Biochemist: This site asks a binder to cover greasy helical surfaces while accommodating the charged and polar groups around them. The target is a STAS domain-containing protein from Betaproteobacteria, possibly just one domain of it.

Its sequence is: MYARALFDIIHTSGDQVLQLVLPLQGGADELFASRNTLAVVEDHLLTVAHTLAHLPPVVLLRLPQVDWSGWSALHQALRWKTEPRRDVVWYGVCSLLPATLVLLDKLRVAEPEWFEIQY

The starting minibinder, 69 residues long, is: DLKFEIRVVKLMIAYLKKGSDKPLKHGVYFNPKTKDFYYKDGVMTVEEAKKTIKDLEAYLKELEEELAQ

This is the structural model for those sequences.
Amino acid sequence: MYARALFDIIHTSGDQVLQLVLPLQGGADELFASRNTLAVVEDHLLTVAHTLAHLPPVVLLRLPQVDWSGWSALHQALRWKTEPRRDVVWYGVCSLLPATLVLLDKLRVAEPEWFEIQY
Amino acid sequence: DLKFEIRVVKLMIAYLKKGSDKPLKHGVYFNPKTKDFYYKDGVMTVEEAKKTIKDLEAYLKELEEELAQ
């Protein structure tokens, strides 16, 4: 599988989260009160976190500005359904995920050779 | 994609504004020259959050003007 395919999964699921959360005028309170929306958002976040963990190490090393320990904490919280997880999920939705998507897209455009790695 | 970038910047501003009254454990920082987001060890101060919001609002205005063209 090429790293570009993993990037496409990350971007598609990640952008779905942004599109679901941005129109919520009540912010975190609205998201965490909306059981069905929250479930969809968390499913996408888990897909992104899982897929990021499978990127080639050379790609991950080119993104040292990403909060990788934050992704690890978010991944564990979603996988094991840790309670409470509201703060780490909200950080994930509004900060960690958007920043990661922008940085990945910039890297893909600037250094596309890292995304053609087969593994 | 300008529309994607505008979504990102809007979410970051909303996140920082909701936390701006007190230090923020998971702050996010913005370099206005490179347009890169980054993270630092430690807690984001209220002053750092206010500066970052200001820089992001300026960037958002640039993006929205570019989209309108």
């Amino acid at each position: 599988m090429y790293a570009r395919a993993l990037f496409d999964i990350i971007h598609t699921s990640g952008d779905q989260v942004l599109q679901l959360v941005l129109p919520l005028q009540g912010g975190a309170d609205e998201l965490f009160a909306s059981r069905n929306t929250l479930a969809v958002v968390e499913d996408h976040l888990l897909t992104v976190a899982h897929t990021l963990a499978h990127l080639p190490p050379v790609v991950l090393l080119r993104l040292p500005q990403v909060d990788w320990s934050g992704w690890s904490a978010l991944h564990q919280a979603l996988r094991w359904k840790t309670e409470p997880r509201r703060d780490v999920v909200w950080y994930g939705v509004c900060s960690l995920l958007p920043a990661t998507l922008v940085l990945l897209d910039k890297l893909r455009v600037a250094e596309p050779e890292w995304f053609e790695i087969q593994y | 994609d300008l529309k994607f970038e505008i979504r990102v910047v809007k979410l970051m501003i909303a996140y920082l504004k909701k936390g701006s009254d007190k230090p923020l454990k998971h702050g996010v920082y913005f370099n206005p020259k490179t347009k890169d987001f980054y993270y630092k060890d430690g807690v984001m101060t209220v002053e750092e959050a206010k500066k970052t919001i200001k820089d992001l609002e300026a960037y958002l205005k640039e993006l929205e003007e570019e989209l309108a063209q």

How do they meet?

Structural biologist: The binder's first helix lies against target L18, L22, C94 and P98, while its strands and loops reach target Y91, S95, A99 and K106. All structures and binding changes here come from computational prediction, not measurement. Each design is made from the best so far, the template, which changes only when a design beats it.

Biochemist: In the binder's first helix, F4 touches target H11, D15, L18 and L101; in its second strand, D36 forms a salt bridge with target K106. Could F4V/D36E boost binding?

Structural biologist: No, predicted binding falls sharply, and no reliable pose emerges. Valine may leave a gap where the ring sat, and the longer glutamate may misplace its charge, but the effects can't be separated.

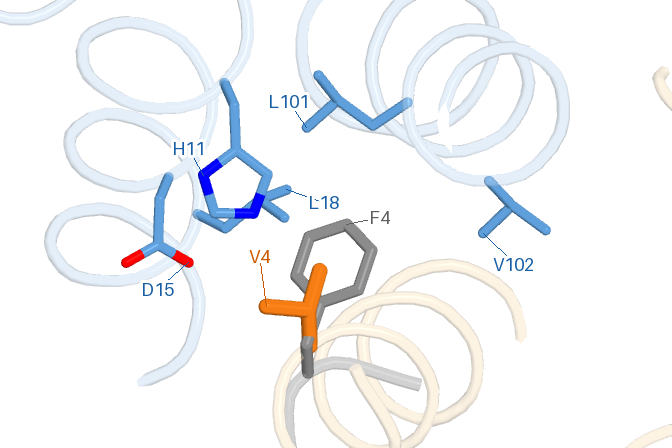
F4V beside target H11, D15, L18 and L101, with the old side chain gray, the new one orange and target residues blue. Throughout, dashed lines are the polar contacts of just the one model drawn; the text goes by what most predictions agree on, which may be fewer bonds.

Biochemist: On the binder's second strand, K35 has a backbone hydrogen bond to target K106, while Y39 rests against target D67, Y91 and A99 and hydrogen-bonds to S95. Does K35Y/Y39M disrupt the association?

Structural biologist: Yes, the modelled association weakens. Binder Y35 keeps the backbone bond. M39 makes a backbone bond with target Q65 and touches V66, D67 and L96, while binder M12 leaves target S95. Losing tyrosine's hydrogen bonds may outweigh the new contacts.

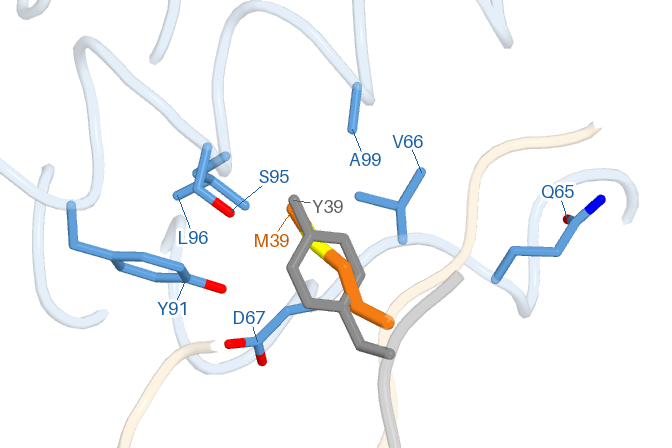
Y39M among target Q65, V66, D67, S95 and L96.

Biochemist: Y39P/A49K replaces that same tyrosine and a second-helix alanine with no steady target contact. Is binding lost?

Structural biologist: Yes, it is predicted to decline, and the binder's placement becomes uncertain. Proline lacks a backbone NH, so it may unsettle the strand.

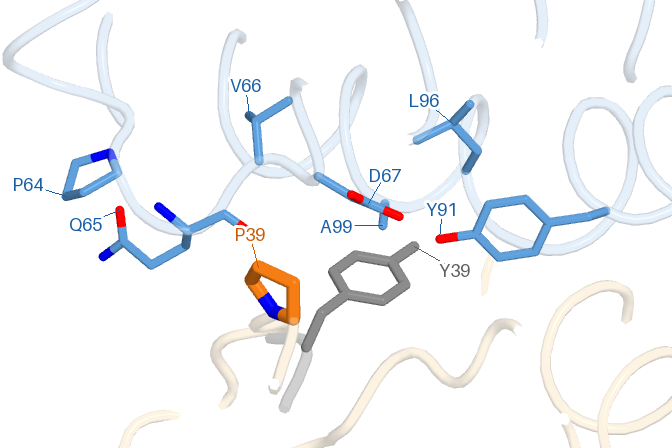
Y39P near target P64, Q65, D67 and Y91.

Biochemist: Binder K35 and D36 both hold target K106, by backbone and by charge respectively. Would the binder bind better or worse after K35I/D36A?

Structural biologist: Worse, by prediction. I35 keeps the backbone bond, but A36 has no lasting contact, and binder M12 loses target S95 and A99. The missing salt bridge is a plausible cause.

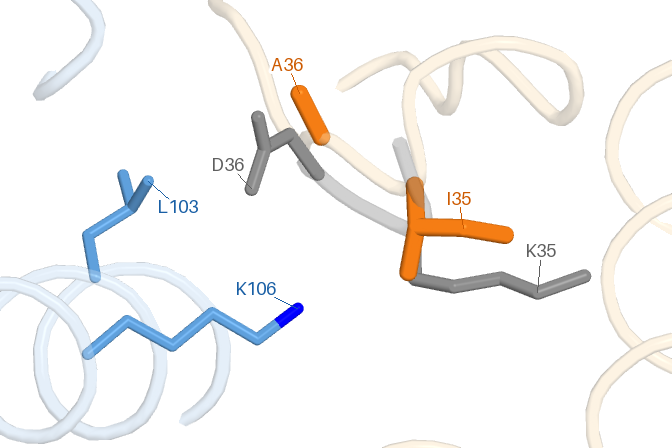
K35I/D36A beside target L103 and K106.

Biochemist: V28, in the binder's first strand, touches target S95, and loop residue T34 has a backbone bond to target K106. Where does V28L/T34I stand against the template?

Structural biologist: Behind it in predicted binding. Neither new residue keeps a steady contact; binder M12 also loses target S95 and A99, and binder H26 loses target Y91. The bulkier side chains may disturb how this face seats.

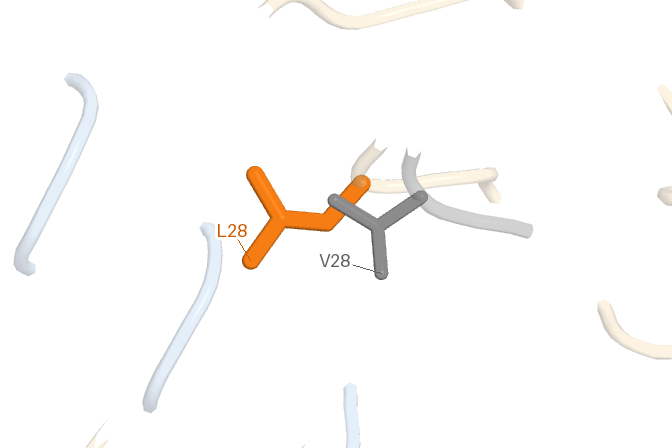
V28L, with the old binder laid onto the new pose and no target residue close enough to draw.

Biochemist: In the binder's first helix, R7 pairs with target D15 and touches Q19 and L22, while binder L11 meets target L18, L22 and C94. How should R7W/L11I rank?

Structural biologist: Far below the template in computed binding, with no dependable pose. Tryptophan cannot replace the salt bridge, and isoleucine's branching near the backbone may fit this helix poorly.

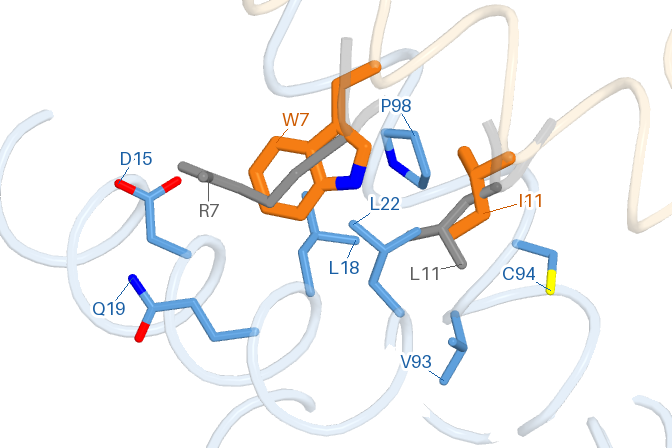
R7W/L11I with target D15, L18, Q19, L22 and C94.

Biochemist: F4K/Y39V replaces two rings, one against target L18 and L101, the other against target Y91 and A99. Could it strengthen binding?

Structural biologist: No, binding is expected to weaken. The pose is unresolved, but lysine probably suits those leucines poorly, and valine lacks tyrosine's reach.

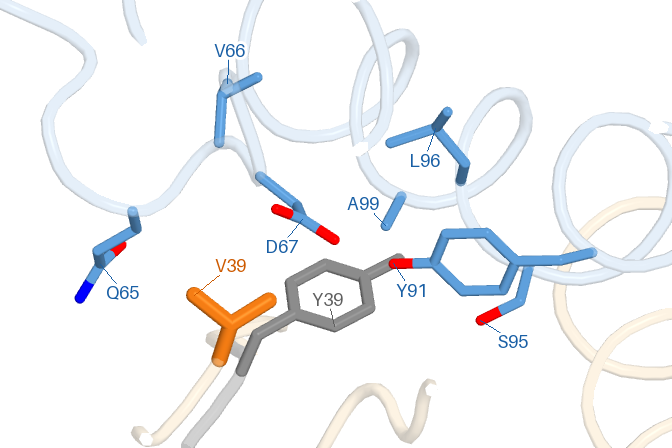
Y39V near target D67, Y91, S95 and A99.

Biochemist: R7P/K35L changes the binder's partners for target D15 and K106. Does it disrupt the association?

Structural biologist: Yes, in the prediction it does. P7 touches only target L22, binder L35 just grazes target K106, and binder F4 loses target D15. Proline removes the charge and may also distort the helix.

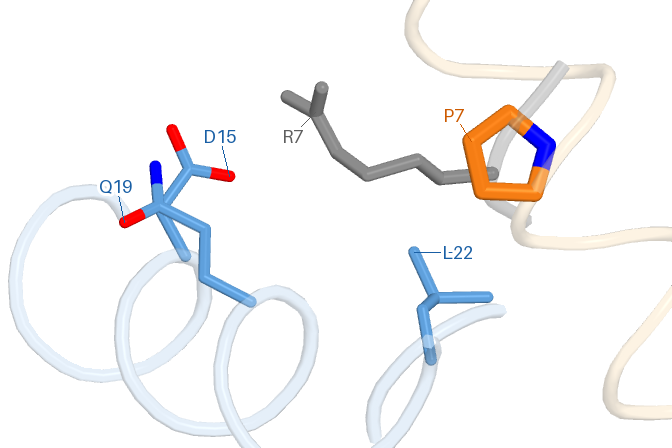
R7P beside target D15, Q19 and L22.

Biochemist: R7K/K35Y changes those same two partners, this time putting lysine opposite target D15. Is binding lost?

Structural biologist: Yes, predicted binding declines. K7 retains the salt bridge and target L22 but misses Q19, while binder Y35 keeps its backbone bond. Arginine's broader tip may fit better, though such similar contacts explain little.

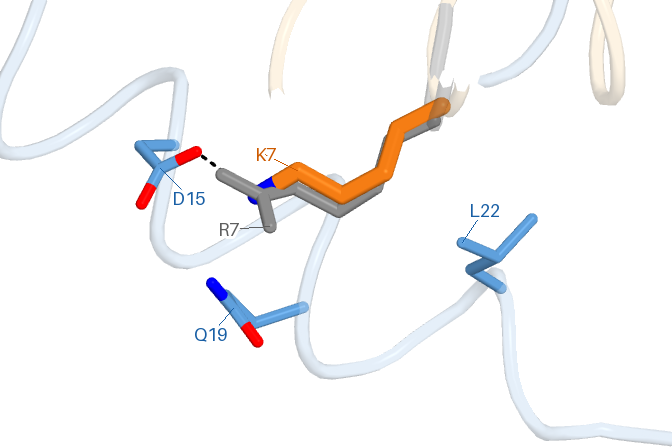
R7K with target D15, Q19 and L22.

Biochemist: Next to binder R7, the partner of target D15, first-helix V8 sits against target P98 and V102. Would binding be better or worse after R7Q/V8W?

Structural biologist: Much worse, as modelled, and without a trustworthy pose. Glutamine gives up the charge, and tryptophan may be too large for the space valine fills; either mutation could be responsible.

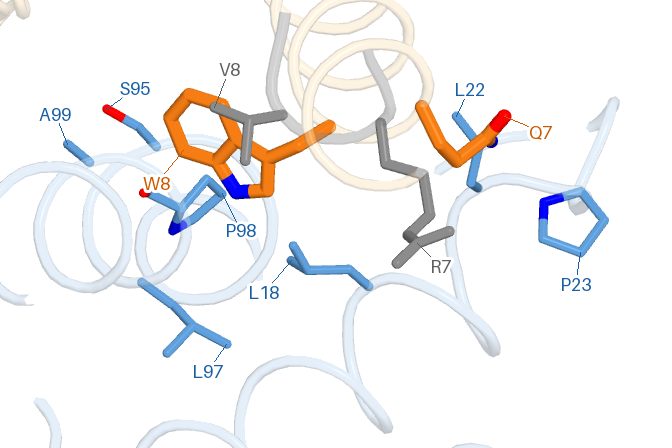
R7Q/V8W laid onto the earlier design's pose, near target L18, L22, S95, P98 and A99.

Biochemist: R7K/K35F returns to the binder residues that hold target D15 and K106. Where does it stand relative to the template?

Structural biologist: Behind it, according to the prediction. It differs from R7K/K35Y by just a hydroxyl, yet its placement is uncertain, so there are no reliable contacts to explain the result.

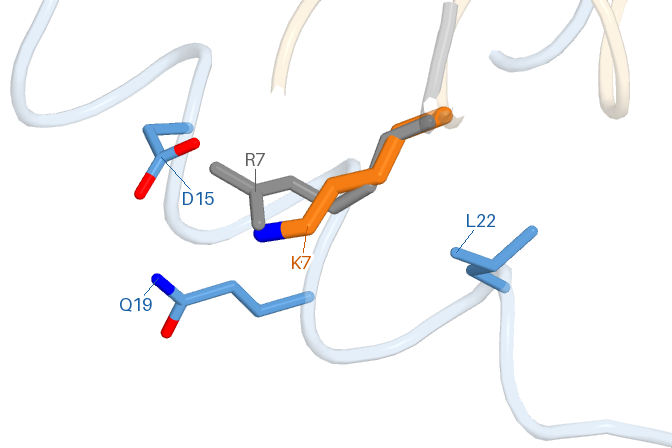
R7K near target D15, Q19 and L22.

Biochemist: On the binder's second strand, D36L/Y39E changes the aspartate paired with target K106 and the tyrosine bonded to target S95. How should it rank?

Structural biologist: Far below the template in predicted binding, with no settled pose. Leucine cannot form the salt bridge, and the new glutamate may be repelled by target D67.

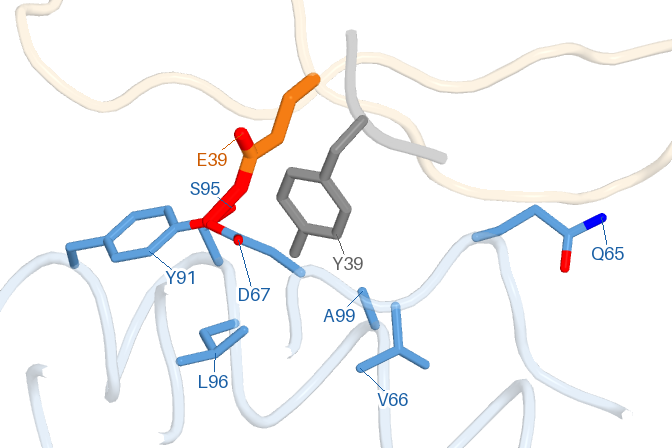
Y39E near target D67, Y91, S95 and A99.

Biochemist: Binder H26, in a loop, leans on target Y91, as binder Y39 does. Could H26F/Y39V boost binding?

Structural biologist: No, it is expected to reduce it. F26 still meets target Y91, but binder V39 only brushes target Q65, and binder M12 loses target S95. Valine again seems too short to replace the tyrosine's contacts, though it is never changed alone.

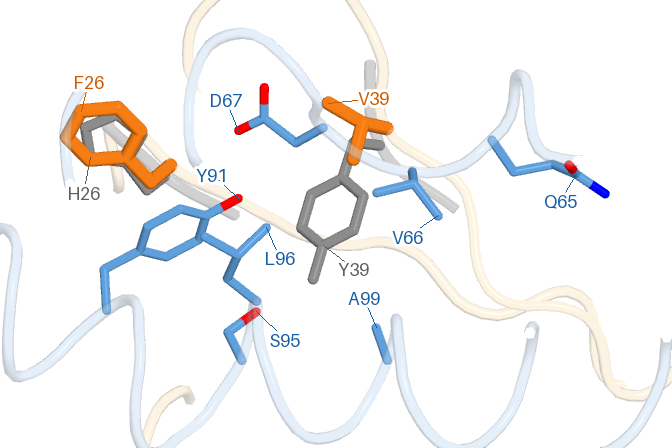
H26F/Y39V with target Q65, D67, Y91 and S95.

Biochemist: Binder G19 and V43 both lie in loops, and neither has a lasting target contact. Does G19D/V43P disrupt the association?

Structural biologist: No, predicted association improves, and this design becomes the template. Neither new residue holds the target, but binder V28 gains backbone hydrogen bonds to target Y91 and S95. Meanwhile binder F4, V8 and M12 lose target D15, V102 and A99, respectively. Replacing glycine and adding proline can both stiffen loops, so the benefit may be indirect, and neither mutation can take sole credit.

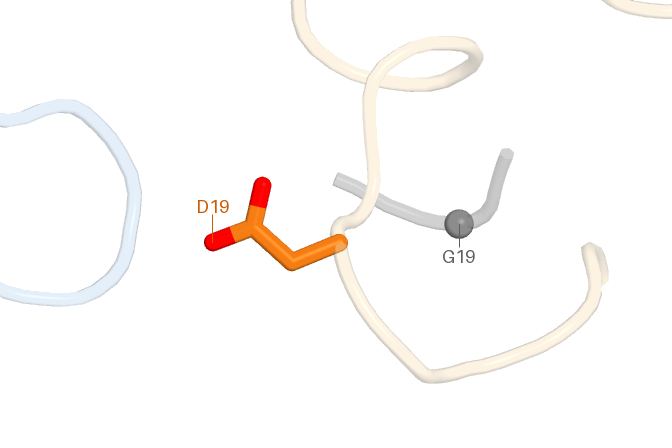
G19D, with the old binder laid onto the new pose and no target residue near enough to draw.

Biochemist: In this template, binder V8 touches target P98, and binder V28 meets target D67 as well as making those backbone bonds. Is binding lost with V8N/V28R?

Structural biologist: Yes, computed binding drops steeply, and the binder can't be placed reliably. Asparagine is probably too polar for the proline ring, and arginine may crowd a strand that lies close to the target.

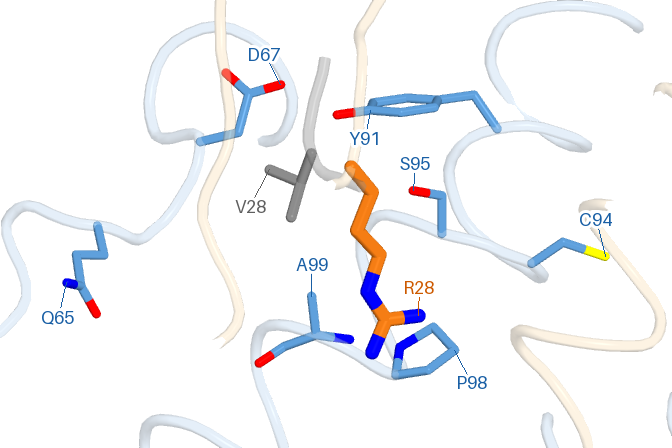
V28R among target D67, Y91, C94, S95 and P98.

Biochemist: V28L/F37Y changes that same strand valine and the binder's second-strand F37, which covers target A99, V102 and L103. Would binding be better or worse?

Structural biologist: Worse, the prediction suggests, and the pose shifts. L28 touches target S95 and A99 without the backbone bonds, and binder Y37 keeps only target V102. Binder F4 regains target H11 and D15, and binder V8 regains target V102, but binder M12 leaves target S95. Leucine's bulk may displace the strand, and the added hydroxyl may suit the nonpolar patch poorly.

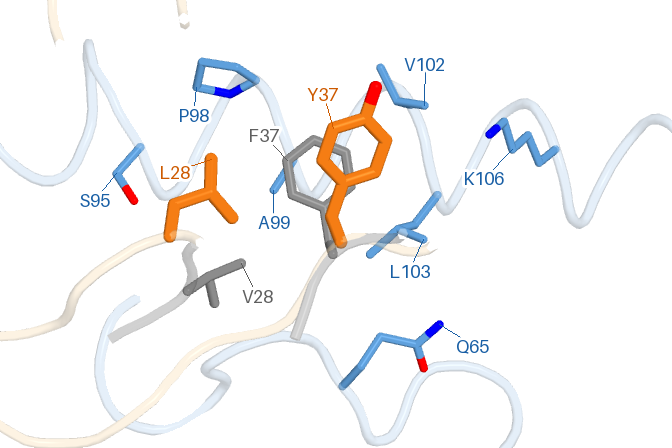
V28L/F37Y with target S95, A99, V102 and L103.

Biochemist: In the current template, binder H26 only skims target D67 and S69, and binder Y39 rests on target D67. Where does H26A/Y39K stand?

Structural biologist: Ahead in predicted binding, so it becomes the template, keeping G19D/V43P. A26 has no steady contact, while K39 hydrogen-bonds to the backbone of target P64 and lies along Q65. Binder V28 now nestles against target Y91 and S95, and binder F37 gains target P98 as binder V8 loses it. Lysine's long, flexible chain may suit that target loop, and the tyrosine, already without its bonds to target S95, may now be easier to spare. Alanine could also be making room, so the two contributions remain entangled.

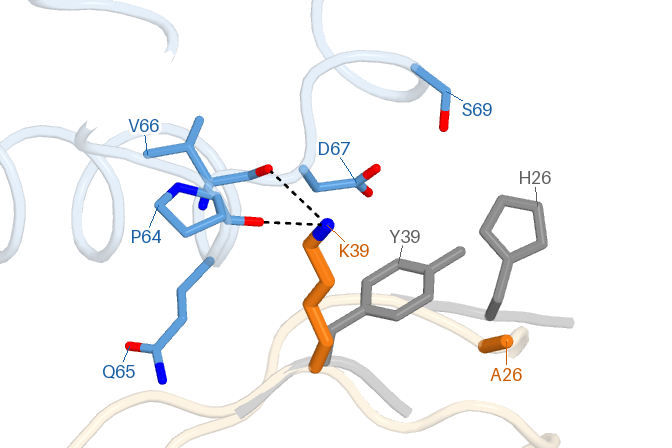
H26A/Y39K beside target P64, Q65, D67 and S69.

Biochemist: Binder E5, in the first helix, and L24, in a loop, make no consistent target contact. How should E5R/L24M rank against the template?

Structural biologist: Far below it in modelled binding. R5 forms a salt bridge with target D105 and touches V102 and K106, while binder M24 grazes target C94 and S95. But the pose shifts: binder F4 trades target V102 for H11 and D15, binder V8 regains target P98, and binder L11 and Y15 lose target C94 and Y91, respectively. The new contacts may draw the helix away from a better seat.

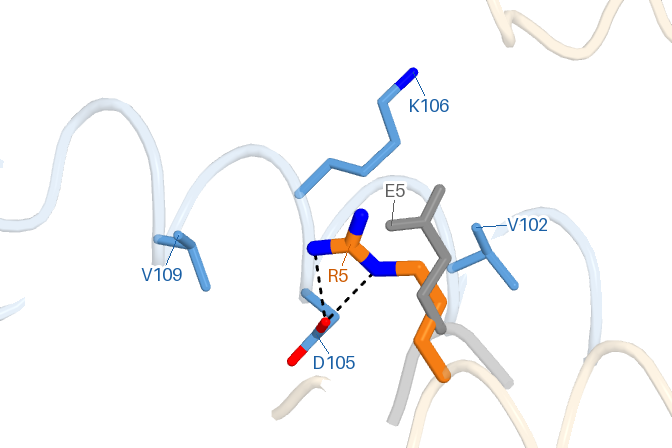
E5R near target V102, D105 and K106, with the old binder laid onto the new pose.

Biochemist: Which design comes out best overall?

Structural biologist: The one carrying G19D/H26A/Y39K/V43P. It is predicted to bind far better than the start, with a confidently modelled interface.

Its sequence is: DLKFEIRVVKLMIAYLKKDSDKPLKAGVYFNPKTKDFYKKDGPMTVEEAKKTIKDLEAYLKELEEELAQ

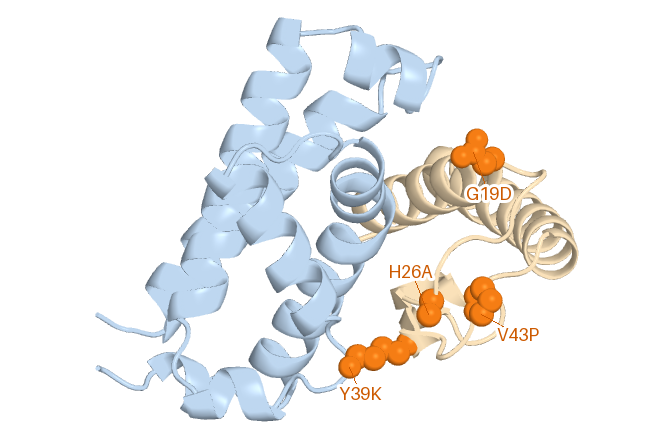
The whole final complex, with the target pale blue, the binder pale orange and the side chains that differ from the start as orange spheres.

Biochemist: So what does this target want from a binder?

Structural biologist: The predictions favor a helix with a large hydrophobic face: binder F4 on target L18, L101 and V102, binder L11 and M12 on target C94 and S95, and binder Y15 on target W90, Y91 and C94. Long, basic side chains line its edge, with binder R7 and K10 over target L22 and binder K18 paired with target D87.

On the binder's strands, they favor a compact valine at 28, with backbone bonds to target Y91 and S95, aspartate at 36 for target K106, and phenylalanine at 37 over target P98, A99 and V102. With the loop mutations G19D/V43P in place, lysine at 39 reaching target P64 does well alongside alanine at 26.

They disfavor designs that shrink or charge binder position 4, replace R7 or D36, enlarge V28, or put a bulky or polar residue at 8, though each warning rests on paired mutations. An extra salt bridge is no predicted gain when it comes with a shifted helix and lost packing.